Side-chain edits in a minibinder against a Bacillales carrier domain

The starting design was a 75-residue minibinder that set three strands and a helix against a carrier domain-containing protein from Bacillales. The target sequence may represent one domain of that protein.

Target sequence: MTLDDFRSMVSEISNIPLEKIQNHSSFQEDLGMDSLSMVNLIIEISKRFGLDLGTIQSFEDIKSVENLYRTLTGGRSL

Starting design: GSKKKALLVQVTDDGEIKVGRLPFSDDEEEQLKKLAEKLRKEVDDAEDIIKKAYKKAGIDPDDDDVVVVIAKVKK

Backbone model:
């Protein structure tokens, strides 16, 4: 799964337009998501793709689109 | 710090428990608990999974500052 595919998935789950979602976008500061919405997003991504949730240990791991992608995929997808 | 946290609990295909952690604020607690309860009802062994998640995370099951959210992978 590429970062572009990940951004599209975030757009679908959150109902945020894809053009607002940049690789560096902060979920809270730039996209206006609260913690509940972020939890729901992470759970839905995990359900759909079976990604490892145990890698999430702090807010830093999930604060931006890029950070969440790297945390969940282990940074292996290009 | 001592902020409330959600345990994001994933059950792997081989039955192991993986536990992620996220902070949440007090004003989000009610909605988060509703989400947790909804997801919990979709899982047959929720009580056992929750007990295992507390043990895996090293968290006291009587701790009021923790909400457990079960994310089971669909097959």
């Amino acid at each position: 799964m590429t970062l572009d595919d990940f951004r599209s998935m975030v757009s679908e789950i959150s109902n945020i337009p894809l053009e607002k979602i940049q690789n560096h976008s902060s979920f809270q500061e730039d996209l206006g998501m609260d913690s509940l919405s972020m939890v729901n997003l992470i759970i839905e991504i995990s359900k759909r793709f079976g990604l490892d949730l145990g890698t999430i240990q702090s807010f830093e791991d999930i604060k931006s689109v890029e950070n969440l992608y790297r945390t969940l995929t282990g940074g292996r997808s290009l | 710090g001592s902020k409330k946290k959600a345990l994001l609990v994933q059950v792997t295909d081989d039955g192991e428990i993986k536990v992620g952690r996220l902070p949440f604020s007090d004003d989000e607690e009610e909605q988060l608990k509703k989400l947790a309860e909804k997801l919990r009802k979709e899982v047959d062994d929720a009580e056992d999974i929750i007990k295992k998640a507390y043990k895996k995370a090293g968290i006291d099951p009587d701790d009021d500052d923790v909400v457990v959210v079960i994310a089971k992978v669909k097959k």

All structures and outcomes described here were computed from models of the interface, and none was measured.

The binder's second strand ran beside a target loop, where binder Arg21 made a backbone hydrogen bond with target Ile56. Binder Leu22 rested against target Ile56 and Ile62. The binder's first helix covered target Ser35, Leu36 and Val39, and its third strand met target Ile43. Each variant was made from, and compared with, the best design so far, called the reference.

The first variant carried L8F. Binder Leu8, on the first strand, lightly brushed target Val39, Ile42, Ile43 and Leu53. The edit was predicted to diminish binding, and the complex could not be modelled reliably. These hydrophobic surroundings may have had room for leucine but not for a rigid aromatic ring.

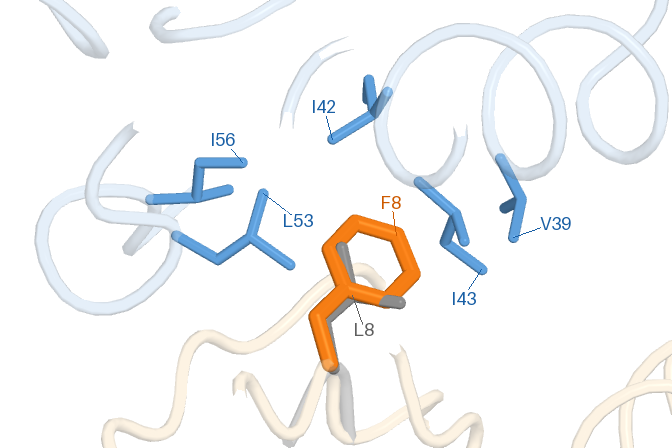
L8F is shown with the old side chain in gray, the new one in orange, and target Val39, Ile42, Ile43, Leu53 and Ile56 in blue. In every panel, a dashed line is a polar contact in that particular model; the description keeps to bonds found in a majority of the models.

V19A/L35N changed binder Val19, whose backbone hydrogen-bonded to target Gln57, and binder Leu35, which reached from the helix to target Leu36. Predicted binding diminished, and no dependable placement emerged. Alanine favors strands less than valine does, and asparagine is a poor partner for leucine, so either edit could have been responsible.

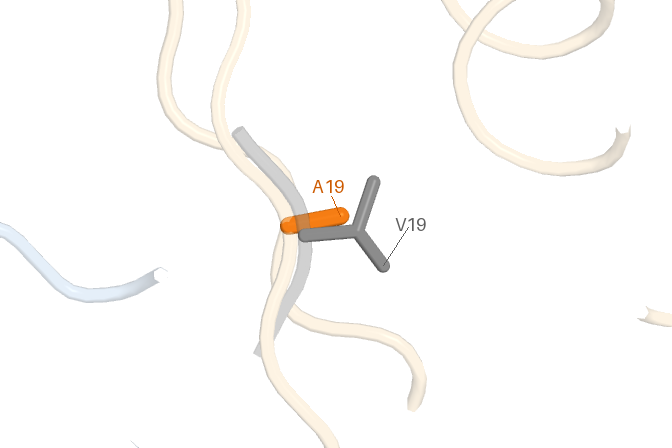
The V19A site is shown, with no target residue near enough to draw.

F24Q replaced a binder loop residue, Phe24, that only grazed target Ser35. This variant was predicted to diminish binding greatly, and its position on the target was uncertain. So slight a contact does not explain the loss, although the ring may have supported the binder's own fold between strand and helix.

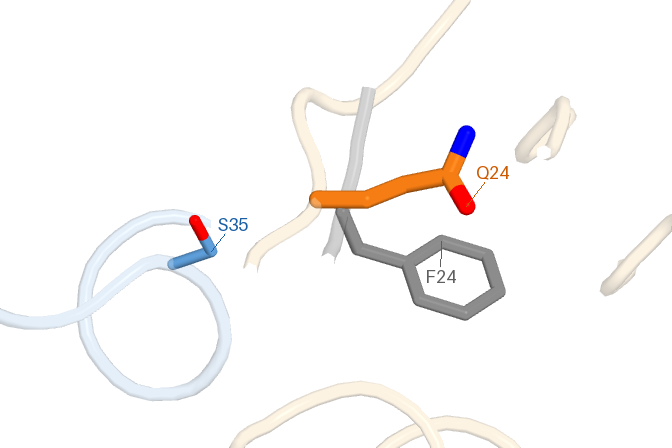
F24Q is shown near target Ser35, with the variant laid onto the reference pose.

In R21I/E28D, one edit fell on binder Arg21, the backbone partner of target Ile56. The other fell on binder Glu28, a helix residue that hydrogen-bonded to target Ser35 near the like charge of target Asp34. Predicted binding was essentially unchanged. Ile21 kept the backbone bond, and Asp28 kept both a bond to Ser35 and the acidic neighbor. These similarities probably mattered more than the contacts lost by binder Val19 and Leu22.

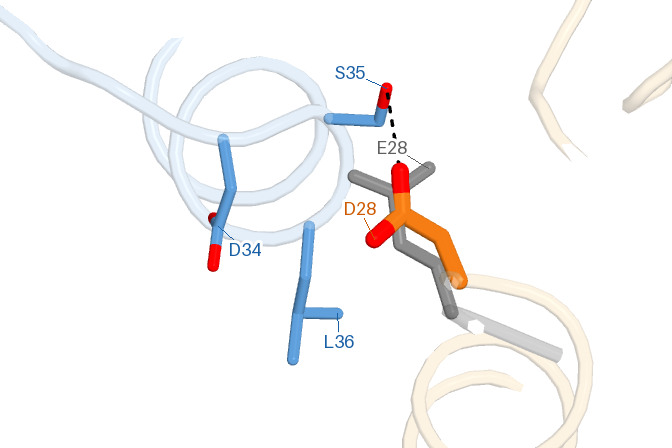
E28D is shown with target Asp34, Ser35 and Leu36.

G20Q added a side chain to the second strand, where binder Gly20 lay in faint contact with target Leu53, Gly54, Ile56 and Gln57. The prediction was for diminished binding, with no well-defined complex. Glycine's small size probably allowed the strand to approach the target loop closely.

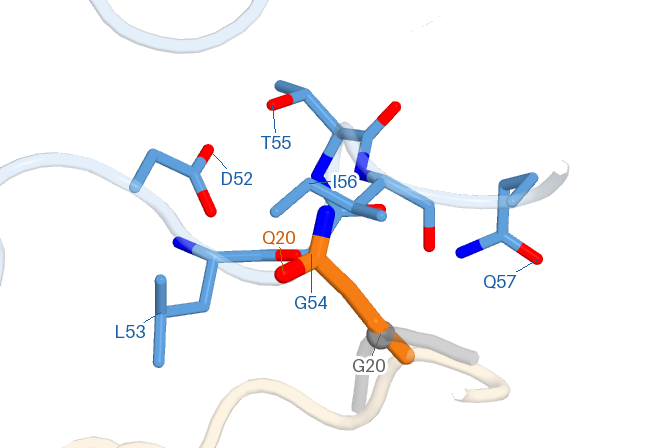
G20Q is overlaid on the reference pose beside the target stretch from Asp52 to Gln57.

K18H/E42Q altered binder Lys18, which formed a salt bridge from the second strand to target Asp52, and binder Glu42, a helix residue without a persistent target contact. The pair left predicted binding about where it was. His18 stayed against Asp52 and hydrogen-bonded to it, which may have made up for the salt bridge. Gln42 remained unengaged.

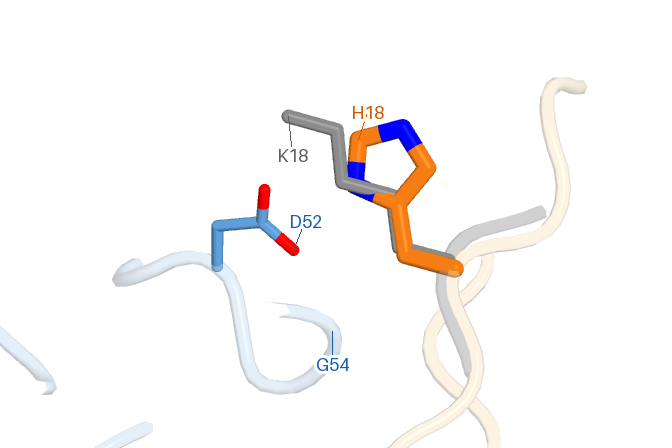
K18H is shown with target Asp52 and Gly54.

L8Y/R21M returned to binder Leu8, at the edge of the target's hydrophobic patch, and Arg21, paired with target Ile56. Together the edits were predicted to diminish binding sharply, and the model settled on no trustworthy arrangement. The result agreed with L8F in suggesting that a ring fits poorly at position 8, although methionine's share could not be separated.

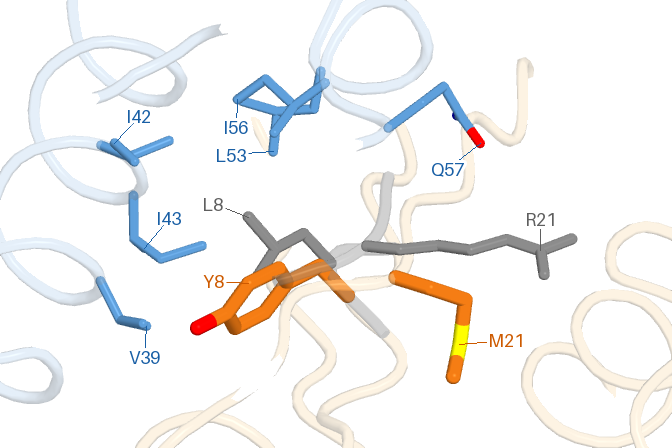
L8Y/R21M is laid onto the reference pose among target Val39, Ile42, Ile43, Leu53, Ile56 and Gln57.

V19F enlarged binder Val19, which met target Gln57 through its backbone. Predicted binding again diminished, leaving no reliable contacts to inspect. Variants with a smaller and a larger residue here had now both fared worse, perhaps because valine's branched shape steadied the strand.

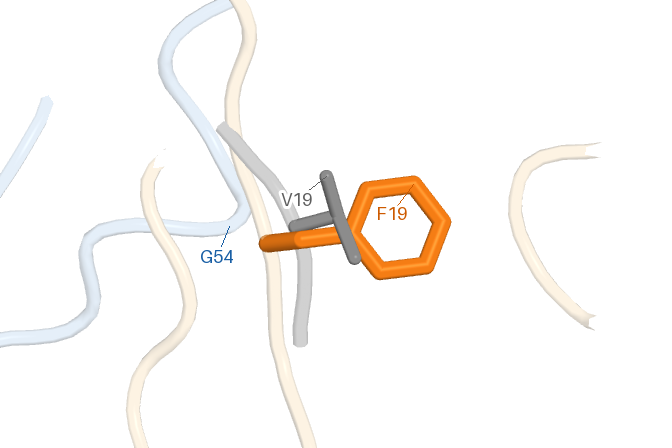
V19F is shown near target Gly54.

K72L removed the charge from binder Lys72, a loop residue in marginal contact with target Lys47. It had no appreciable effect on predicted binding. Leu72 was just as peripheral, which suggests that repulsion between the two lysines had cost little.

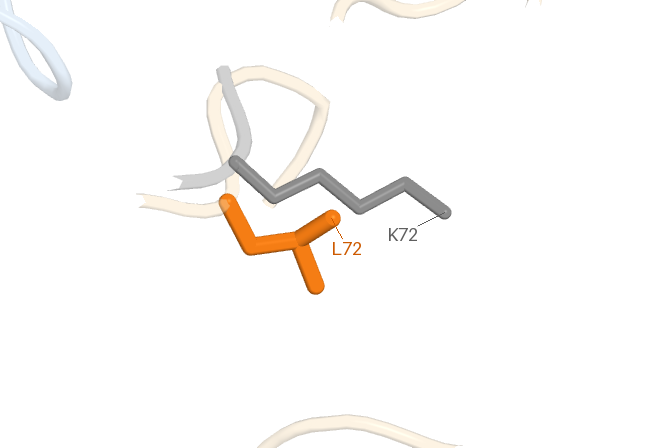
The K72L site is shown, with no target residue close enough to include.

L32F/K74L changed binder Leu32, which lay on the helix against target Leu36 and Val39, and binder Lys74, a loop residue with no regular partner. Modelled binding held level. Phe32 kept both contacts and also reached target Ser35, while binder Leu22 lost touch with target Ile56, so gain and loss may have cancelled. The starting design was still the reference.

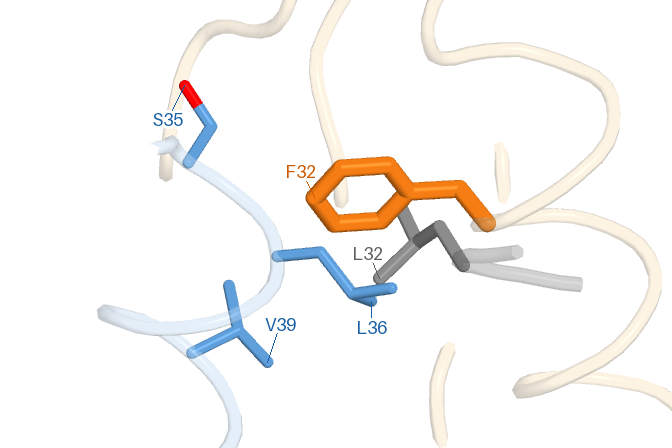
L32F is shown with target Ser35, Leu36 and Val39.

Q10S shortened binder Gln10 on the first strand, which hydrogen-bonded to target Ser46 and to the backbone of target Leu51 and Leu53. The edit was predicted to boost binding, and this variant became the reference. Ser10 kept only the bond and packing with Leu53. Binder Leu8 now settled against target Leu53 and Ile56, binder Leu22 exchanged target Ile56 for Phe59, and binder Lys18 lost its salt bridge. The smaller residue probably let the sheet sit closer, with better hydrophobic packing outweighing the lost polar contacts.

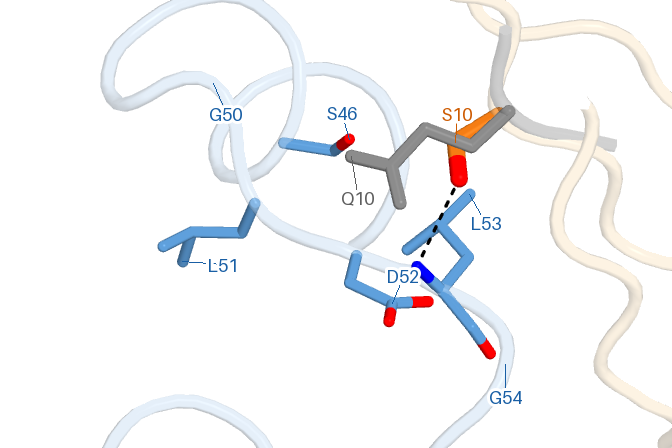
Q10S is shown with target Ser46 and the loop from Gly50 to Gly54.

E37K/L39Y made two edits in the helix. Binder Glu37 had no lasting target contact, whereas binder Leu39 touched target Ile43. The pair gave a further predicted boost to binding, and both edits were carried forward. Tyr39 retained Ile43, lay against target Glu44 and Lys47, and hydrogen-bonded to target Asn40 and Glu44. Among the gains elsewhere, binder Gly20 formed a backbone bond with target Leu53. Tyrosine's ring and hydroxyl plausibly suited this partly nonpolar, partly polar helix face. Lys37 stayed clear of the target, but neither edit was tested alone.

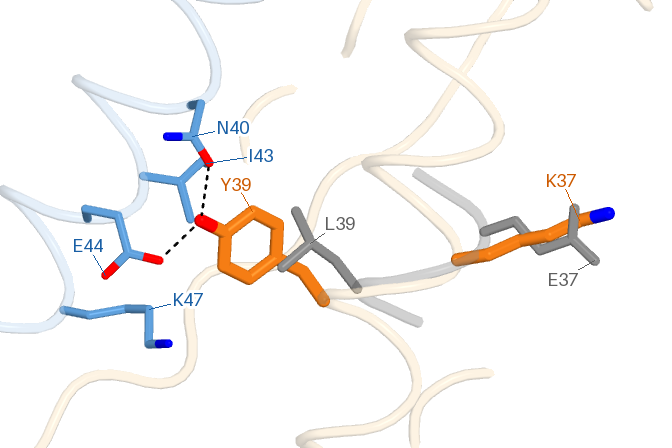
E37K/L39Y is shown with target Asn40, Ile43, Glu44 and Lys47.

K74P placed proline near the binder's end, where Lys74 now skimmed target Lys47. Predicted binding scarcely moved, and the edit was not kept. Pro74 leaned on target Gly50, but this contact at the rim apparently added little.

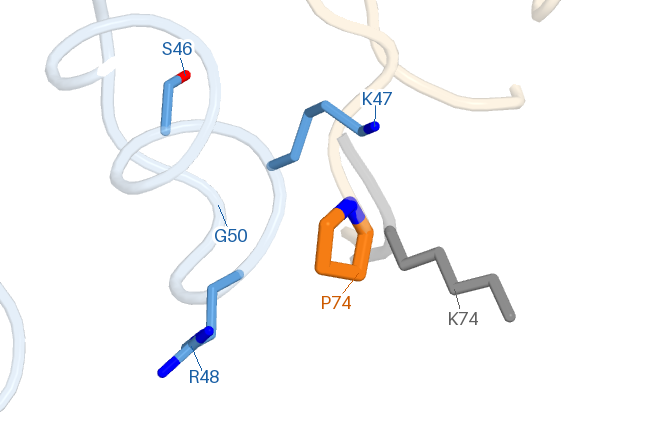
K74P is shown with target Ser46, Lys47, Arg48 and Gly50.

K18Q/L35M/K38Y/V69I spanned the interface. Binder Lys18 touched target Asp52, and binder Val69 touched target Ile43. On the helix, binder Leu35 met target Val39 and Asn40, and binder Lys38 just reached Asn40. The combination was predicted to be neutral for binding, so the reference stood. Gln18 and Ile69 kept the same partners, Met35 added target Leu36, and Tyr38 made no consistent contact. The interface was largely preserved, though opposing effects could have been hidden.

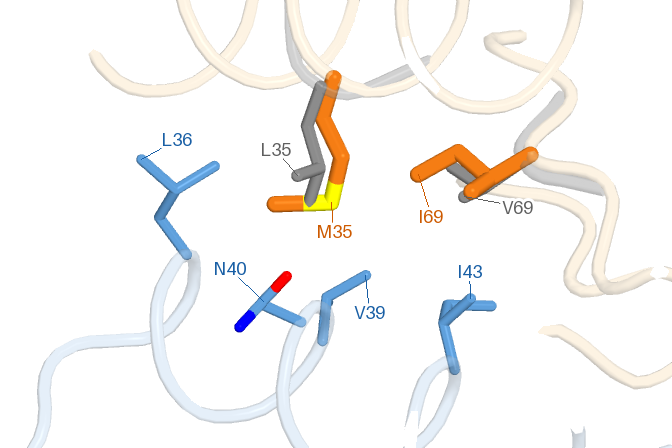
L35M and V69I are shown with target Leu36, Val39, Asn40 and Ile43.

R21N/K72R changed binder Arg21, which by now lay against target Gln57 and hydrogen-bonded to it as well as to Ile56, and binder Lys72, still at the fringe of target Lys47. Binding was predicted to diminish greatly, and the binder could not be placed with confidence. Isoleucine had been tolerated at position 21 in an earlier background, so asparagine's weaker preference for strands is a likelier cause than the lost charge. A contribution from K72R could not be excluded.

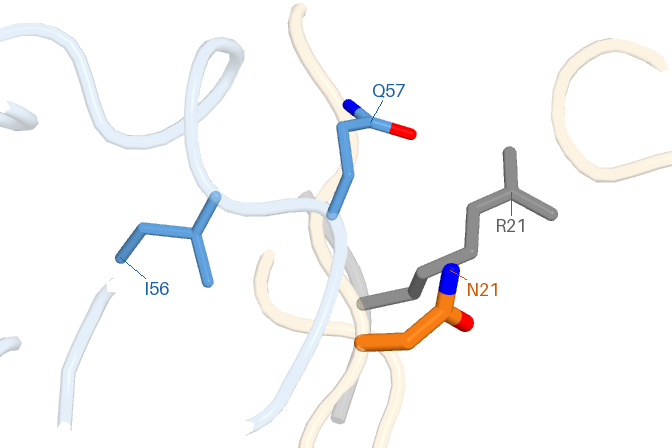
R21N is shown with target Ile56 and Gln57.

V9I/A71Y enlarged binder Val9, in slight contact with target Leu53, and binder Ala71, which faced target Ile43 from the third strand. This variant was predicted to diminish binding. Tyr71 reached target Ile43, Ser46, Lys47 and Leu53 and hydrogen-bonded to Ser46, while binder Leu8 and Leu22 gained packing. However, binder Ser10 lost its hold on Leu53, and binder Val19 lost its bond to target Gln57. The ring may have wedged the sheet away from the target loop, at a cost that the added contacts did not repay.

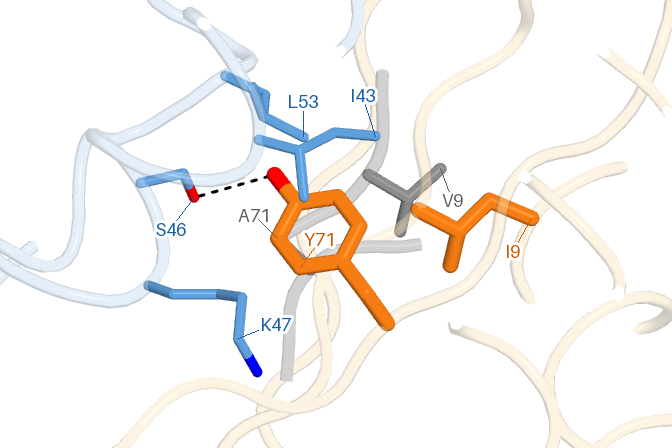
V9I/A71Y is shown with target Ile43, Ser46, Lys47 and Leu53.

K5V/K18R/L32F/V69I combined an edit at binder Lys5, which had no sustained target contact, with edits at binder Lys18, Leu32 and Val69, which touched target Asp52, Leu36 and Ile43, respectively. The set was predicted to boost binding and entered the reference. Arg18 formed a salt bridge with Asp52, Phe32 covered target Ser35 and Val39, Ile69 stayed on Ile43, and Val5 remained outside the interface. Binder Lys38 gained a hydrogen bond to target Asn40, while the bonds to target Gln57 and the contact of binder Leu22 with target Ile56 disappeared. Charge pairing and fuller packing may have acted together, but no edit was isolated, and L32F and V69I had each appeared in a neutral variant.

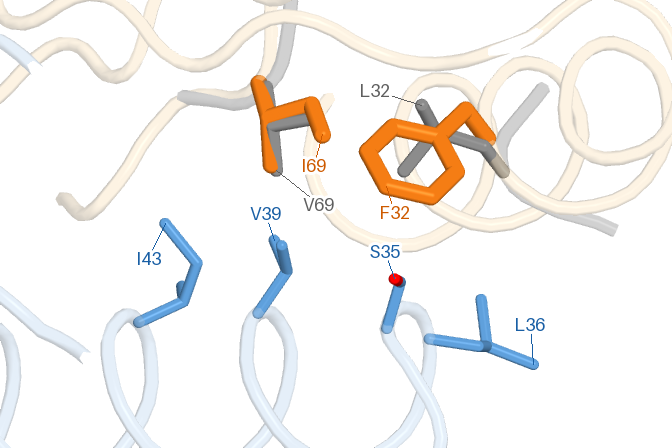
L32F and V69I are shown with target Ser35, Leu36, Val39 and Ile43.

V67I slightly enlarged binder Val67, a third-strand residue with no stable target contact. Predicted binding stayed much the same, and the edit was not retained. Ile67 did not engage the target either, consistent with a conservative exchange away from the interface.

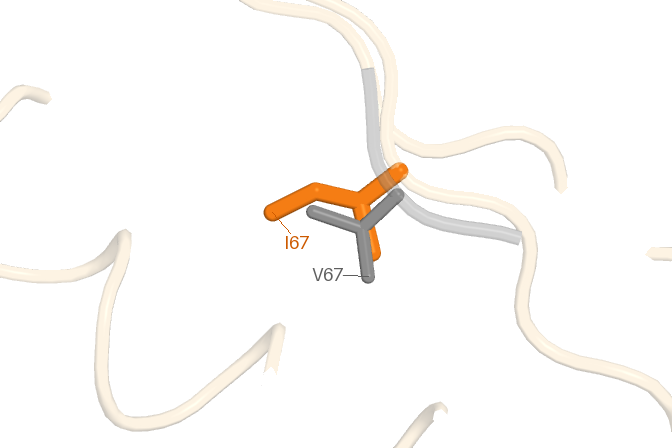
The V67I site is shown, with no target residue within drawing range.

D44E/D45G changed binder Asp44 and Asp45, loop residues that made no regular contact with the target. The edits were predicted to diminish binding and were not carried forward. Neither new residue engaged the target, so direct contacts do not explain the result. Binder Arg18 lost its salt bridge to target Asp52, possibly as an indirect effect of a looser loop.

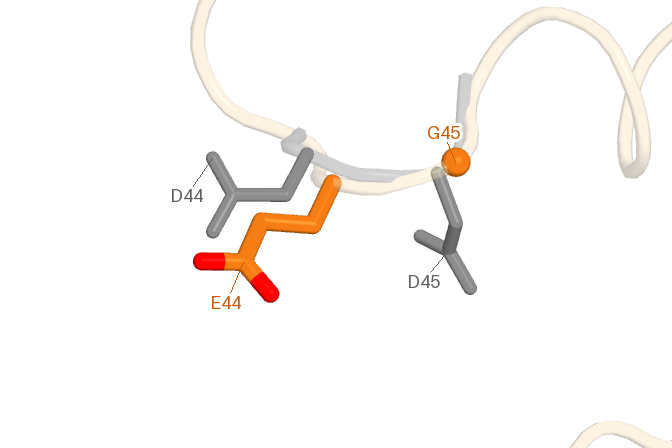
D44E/D45G is shown, with no target residue near enough to appear.

The best design overall was therefore K5V/Q10S/K18R/L32F/E37K/L39Y/V69I. Together these edits were predicted to boost binding greatly over the starting design, and the interface was modelled with confidence.

Final design: GSKKVALLVSVTDDGEIRVGRLPFSDDEEEQFKKLAKKYRKEVDDAEDIIKKAYKKAGIDPDDDDVVVIIAKVKK

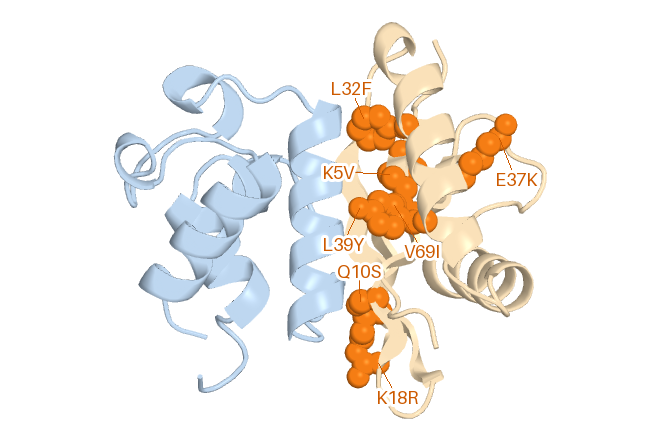
The final complex is shown with the target in pale blue, the binder in pale orange, and the side chains that differ from the start as orange spheres.

Against this target, the predictions favored a sheet lying close to the loop from target Asp52 to Gln57, with a backbone bond between binder position 21 and target Ile56. They favored a small polar serine at binder position 10 and glycine at 20, together with leucine at 8 against target Leu53 and Ile56. Binder Leu22, never varied, covered target Phe59 and Ile62. Arginine at binder position 18 complemented target Asp52, although other polar residues were tolerated there.

Along the target helix, the predictions favored a hydrophobic core with polar edges. Binder Phe32 and Leu35 covered the region of target Leu36 and Val39, while binder Ile69 and the small Ala71 met target Ile43. Binder Tyr39 supplied both packing and hydrogen bonds, and binder Glu28, Lys38 and Glu42 paired with target Ser35, Asn40 and Lys47, respectively. The predictions disfavored aromatic rings at binder positions 8 and 19 and glutamine in place of Gly20 or Phe24. With less certainty, because the edits came in pairs, they also argued against asparagine at binder position 21 or 35, a bulky ring at 71, and changes to the binder's Asp44 and Asp45 loop.